Substitutions in a minibinder directed at ribosomal protein uS8c

A loop histidine, lying beside strands that carry isoleucine and methionine side chains, was the most distinctive residue of the site examined here. The target was the small ribosomal subunit protein uS8c from Pyropia yezoensis, and the binder was a 65-residue minibinder that met it with two helices and an N-terminal loop. All structures and binding effects were computed, and none was measured.

Target sequence: MVVNDTIADMLTRIRNANLARHQIVQVPATKMTCNMATVLKEEGFVQNFEQMGEGIETHLMISLKYNGKNRQPVITALKRISKPGLRVYANHKELPRVLGGLGIALISTSRGVMTDRQARHDGLGGEILCYIW

Starting binder sequence: DLENVDMIGRFKALYARYRAQGYSPLEAFYLAMDQLNAQIKREAREQNRRYAAAALGISPEEVPQ

In silico complex, binder last:
């Protein structure tokens, strides 16, 4: 099956897993999804992830986080911003701030995928992939 | 506590167990997922009981269900 927007597919799979309160979500492994998962782990939105499989069947297994008392998902929302039919870019001065800094924007820069905060700190602009809060 | 548990490691052990029983990769995946989720649900209830006991100054066994 060909997926027209692998980033949107990843975000939808995470959203669905959170709604179902599943601990593990499986996402097709690409350079982009792996880079995004790395940032989500570093920012504390997911517990961990691991790549499994070979070739075109390579998958990411992502362990999701829930708040211990009420088991509410740590990821409240995920919003796709830049899409294949309508790309969205910003320079480092125009980078968005999600919920005053409580959330993040994932930015695709010349140095890889990073948060809006890191991109701003490094003086980099790029494509705004998604918001997560 | 649950936030420190190696969930991927637990999943992989469950998955391997089902695969050894002859389940297909897809069947083993969903069986392991269901079992893991059930384990975590039970552990989350136990953890919440411990938090409630601490807040009330009683033992976990004394917390109402």

Each round was built on, and compared with, the best design so far, termed the parent sequence. Substitutions were carried forward only where stated.

Round 1 combined Val5→Thr in the binder's loop with Asn48→Gln in helix 2. Val5 had made a backbone hydrogen bond to target Gln47, and binder Asn48 had grazed target Gly68 and Lys69. Under these substitutions, predicted affinity held about steady. Gln48 kept the same marginal contacts and Thr5 only brushed Gln47, suggesting that the hydrogen bond was dispensable here.

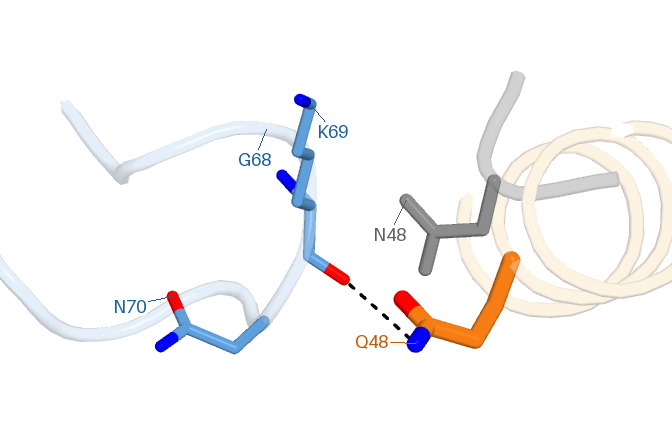
Binder Asn48→Gln near target Gly68, Lys69 and Asn70, with the old side chain gray, the new one orange and target residues blue. Each close-up shows one of several predicted models, with close polar atoms joined by dashes; the text follows the consensus of the predictions, so the two can differ.

Round 2 made Asn4→Gln at a loop position in faint contact with target Gln47. The result was a computed regression from the parent sequence. The variant could not be placed reliably on the target, and so slight an original contact did not explain the loss.

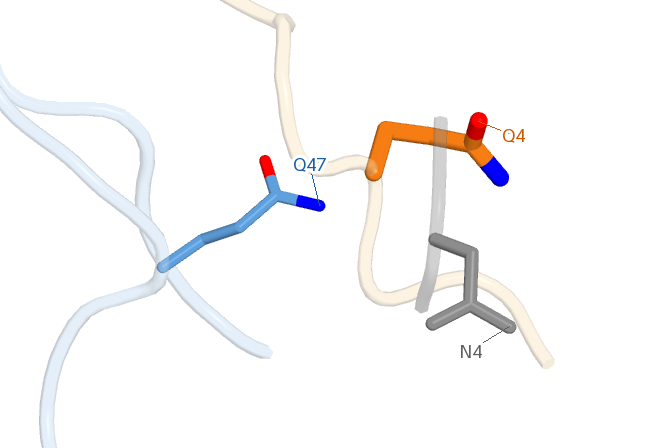
Binder Asn4→Gln beside target Gln47, with the variant laid onto the earlier design's pose.

Round 3 introduced Asn37→Asp in helix 2, where the asparagine had rested against target His22 and hydrogen-bonded to the backbone of Gln23. The modelled consequence for complex formation was a gain, and Asp37 was carried forward. It kept the backbone bond and formed another with His22, probably because a carboxylate is a stronger acceptor than an amide of the same reach. Binder Met7 also gained contact with target Ile24, as did binder Ile8 and Phe29 with target Met61.

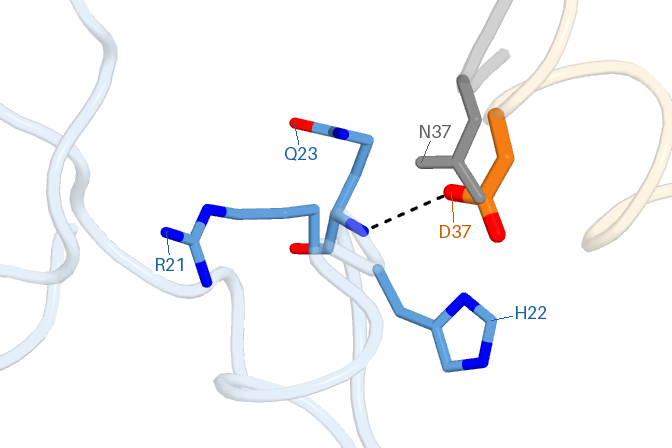
Binder Asn37→Asp with target Arg21, His22 and Gln23.

Round 4 paired Leu2→Tyr in the loop with Met33→Lys in helix 2. Leu2 had grazed target Arg71, while Met33 had lain against target Ile24 and Met61. The variant was predicted to be less able to bind. Tyr2 skimmed target Gln47, Lys33 lay against target His22, and binder Tyr15 reached target Met52. However, binder Met7 and Phe11 lost Ile24, and Ile8 lost Met61. This thinner nonpolar packing may have been the cost, although neither substitution could be singled out.

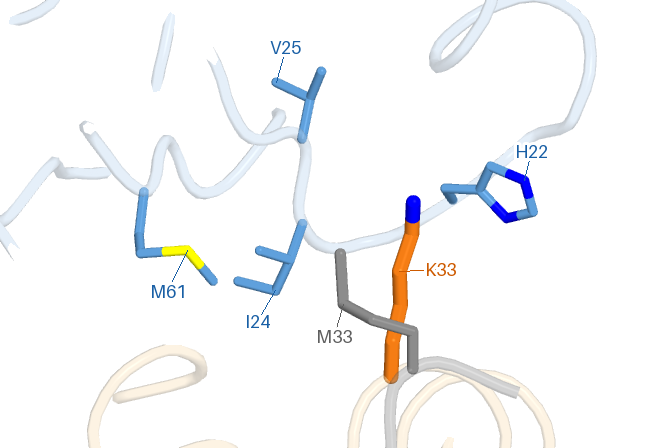
Binder Met33→Lys with target His22, Ile24, Val25 and Met61.

Round 5 tested Ala44→Val in helix 2, where the alanine had only just reached target Arg71. With this substitution, recognition of the target was expected to continue essentially unaltered. Valine made fuller contact with Arg71, but binder Ile8 lost target Met61, and the two changes may have offset each other.

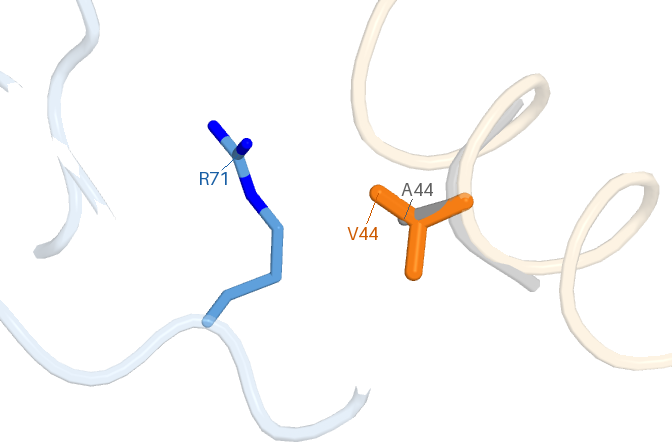
Binder Ala44→Val beside target Arg71.

Round 6 made Ile8→Ser in helix 1. The isoleucine had nestled among target strand residues Asn48, Phe49, Glu50, Met61 and Ser63. Under this substitution, predicted affinity fell sharply, and no dependable bound arrangement emerged. Serine was probably too small and polar to cover a surface that had buried a sizeable hydrocarbon side chain.

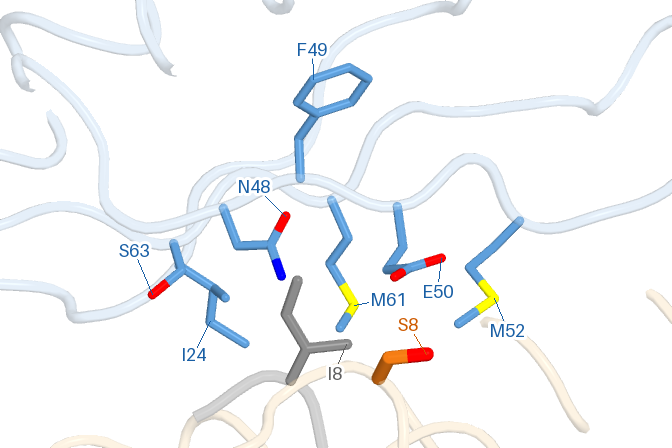
Binder Ile8→Ser among target residues including Asn48, Phe49, Glu50, Met61 and Ser63.

Round 7 examined Asp37→Glu, at the residue hydrogen-bonded to target His22 and the Gln23 backbone. This was computed to be a large regression from the parent sequence, and the binder's placement became uncertain. Since the charge was unchanged, the likely cause was the extra methylene, which would push the carboxylate out of register with its partners.

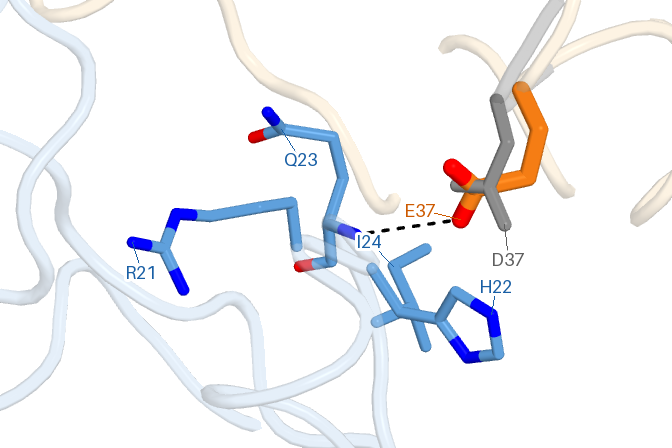
Binder Asp37→Glu with target Arg21, His22, Gln23 and Ile24.

Round 8 introduced Lys12→Arg in helix 1, where the lysine had formed a salt bridge with target Glu50 and leaned on Met52. The predicted consequence for complex formation was a loss. Arginine kept the salt bridge but left Met52, which binder Tyr15 now touched. Binder Met7 and Met33 lost target Ile24 and Met61, respectively. The bulkier guanidinium group may have preserved the charge pair at the expense of the surrounding fit.

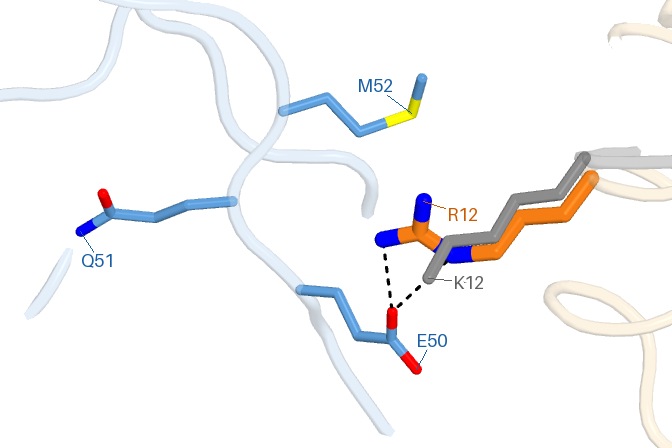
Binder Lys12→Arg with target Glu50, Gln51 and Met52.

Round 9 combined Asp37→Glu with Ile40→His, one helical turn along. Asp37 had bonded to target His22 and the Gln23 backbone, and Ile40 had rested on Gln23. The variant was predicted to be far less able to bind, and its contacts could not be assigned with confidence. Glu37 alone had already produced a large loss, so the histidine's own effect remained unknown.

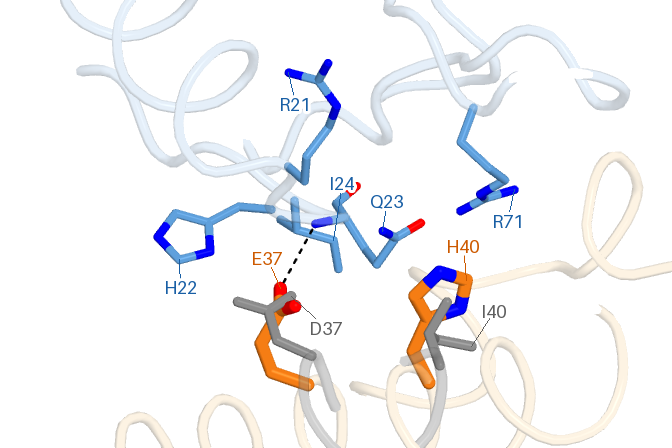
Binder Asp37→Glu and Ile40→His with target Arg21, His22, Gln23, Ile24 and Arg71.

Round 10 joined Val5→Lys in the loop to Met7→Ile in helix 1. The Val5 backbone had bonded to target Gln47, and Met7 had lain across target Gln23 and Ile24. With both made, recognition was expected to deteriorate severely. No trustworthy model of the complex resulted. A branched isoleucine may not have matched the flexible reach of methionine, or the new charge may have disturbed the loop, but the two effects were not separated.

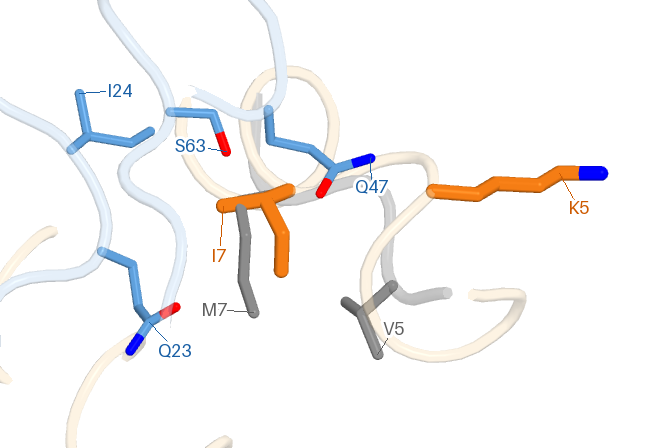
Binder Met7→Ile and Val5→Lys with target Gln23, Ile24, Gln47 and Ser63.

Round 11 paired Ile8→Leu with Ile40→Val. Ile8 had contacted target Asn48, Phe49, Glu50, Met61 and Ser63, and Ile40 had contacted target Gln23. Under these substitutions, predicted affinity rose, and both entered the parent sequence. Leu8 exchanged Glu50 for target Ile24 and Val40 stayed on Gln23, although binder Met7 lost Ile24 and Met33 lost Met61. Reshaping the side chains while keeping them aliphatic plausibly improved the fit, but the credit belonged to the pair.

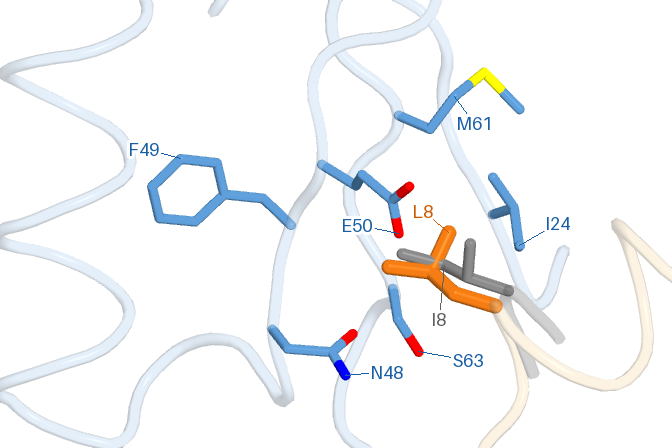
Binder Ile8→Leu with target Ile24, Asn48, Phe49, Glu50, Met61 and Ser63.

Round 12 made Val40→Asp and Tyr51→Asp in helix 2, at residues that had rested on target Gln23 and Lys69, respectively. The outcome was a large computed regression from the parent sequence, with no well-defined binding mode. Despite the basic target residues nearby, short carboxylates may have been poor replacements for this packing, or may have weakened the helix. Either substitution could have been responsible.

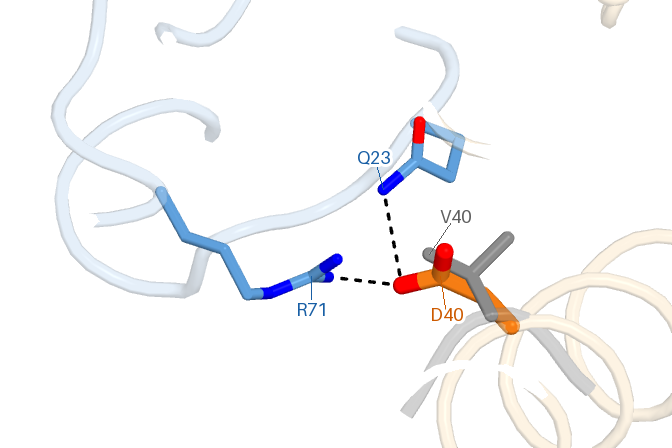
Binder Val40→Asp with target Gln23 and Arg71.

Round 13 tested Met33→Arg, where the methionine had been touching target Ile24. The modelled consequence for complex formation was a large gain, and Arg33 was carried forward. It both lay against target His22 and hydrogen-bonded to it. Binder Tyr15 gained target Met52, binder Phe29 gained target Val25, and binder Leu8 traded target Ile24 and Ser63 for Glu50. Lysine in round 4 had reached His22 without a hydrogen bond, suggesting that the guanidinium's reach and geometry mattered more than charge, although that variant also carried Tyr2.

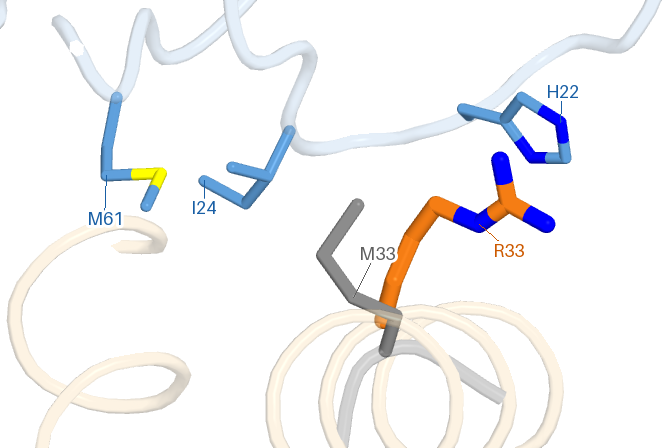
Binder Met33→Arg with target His22, Ile24 and Met61.

Round 14 introduced Phe29→Tyr in helix 2, where the ring had covered target Val25, Gln26 and Met61. The variant was predicted to be about as able to bind as the parent sequence. Tyrosine stayed on Gln26 and Met61 and hydrogen-bonded to the Gln26 backbone, but lost Val25. The new bond may only have repaid that loss and the cost of taking a hydroxyl out of water.

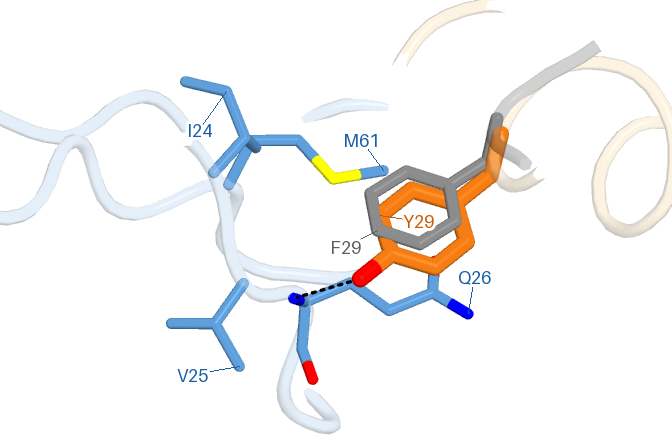
Binder Phe29→Tyr with target Ile24, Val25, Gln26 and Met61.

Round 15 made Asp37→Asn. The aspartate had pressed against target His22 and bonded to both it and the Gln23 backbone. With the amide restored, recognition was expected to deteriorate. Asn37 kept the packing and the backbone bond, but neither it nor binder Arg33 hydrogen-bonded to His22, and binder Phe29 lost target Val25. This agreed with round 3 and suggested that the carboxylate also helped to align Arg33 with the histidine.

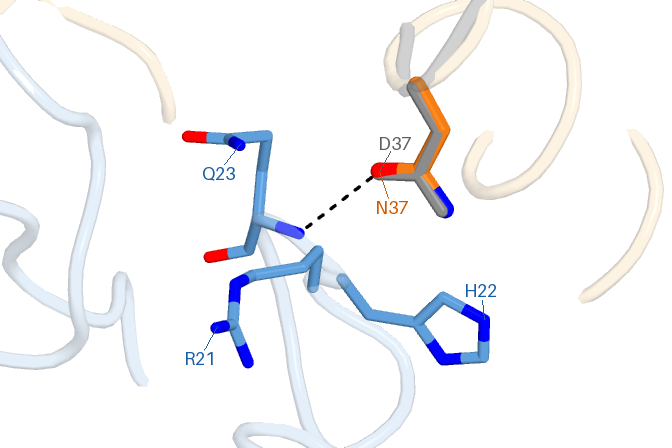
Binder Asp37→Asn with target Arg21, His22 and Gln23.

Round 16 examined Leu8→Arg, where the leucine had sat against target Asn48, Phe49, Glu50 and Met61. Under this substitution, predicted affinity dropped steeply. Arginine formed a salt bridge with Glu50 and kept the other partners, while binder Asp6 gained target Gln47 and Asn48, and binder Met7 gained target Gln23. However, binder Val5, Lys12 and Phe29 lost their respective interactions with target Gln47, Met52 and Val25. The new contacts probably could not repay the partial burial of a charge at a position suited to hydrocarbon.

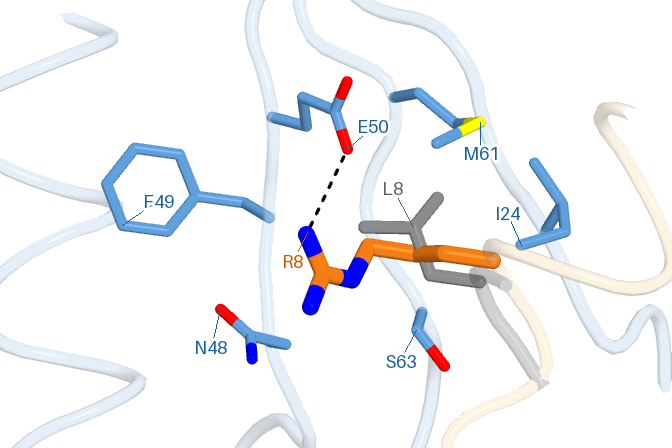
Binder Leu8→Arg with target Ile24, Asn48, Phe49, Glu50, Met61 and Ser63.

The best design overall was that of round 13, carrying Ile8→Leu, Met33→Arg, Asn37→Asp and Ile40→Val. It was predicted to bind far better than the starting design, and its interface was modelled with confidence.

Final binder sequence: DLENVDMLGRFKALYARYRAQGYSPLEAFYLARDQLDAQVKREAREQNRRYAAAALGISPEEVPQ

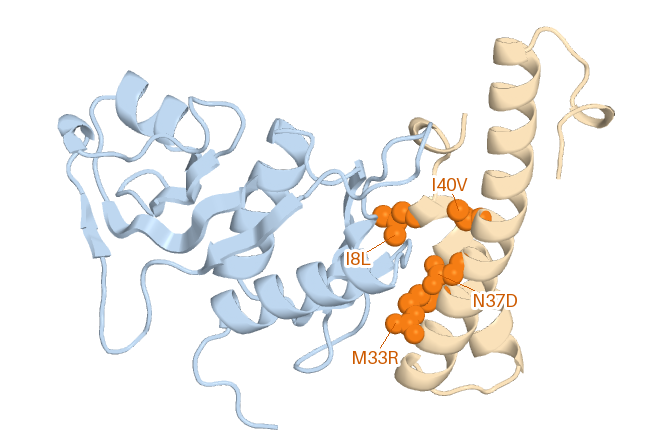
The whole final complex, with the target pale blue, the binder pale orange and side chains that differ from the start as orange spheres.

Taken together, the predictions favored a binder that met the target's His22 loop with polar groups and its strands with nonpolar ones. At the loop, they favored Arg33 and Asp37, both hydrogen-bonded to the histidine, with the short aspartate also holding the backbone of target Gln23 and aliphatic Leu36 and Val40 resting on that glutamine. On the strands, they favored leucine or isoleucine at binder position 8, lysine at 12 against target Glu50 and Met52, and either phenylalanine or tyrosine at 29. Binder Phe11 and Tyr15 added aromatic packing, and Glu3 bonded to target Gln47 and Gly68, although these, like Leu36, were never varied.

The predictions disfavored serine or arginine at binder position 8, glutamate or asparagine at 37, arginine at 12 and glutamine at 4. Tyr2 with Lys33, Lys5 with Ile7, and Asp40 with Asp51 were disfavored as pairs, whereas modest changes at peripheral binder positions 44 and 48 made little computed difference.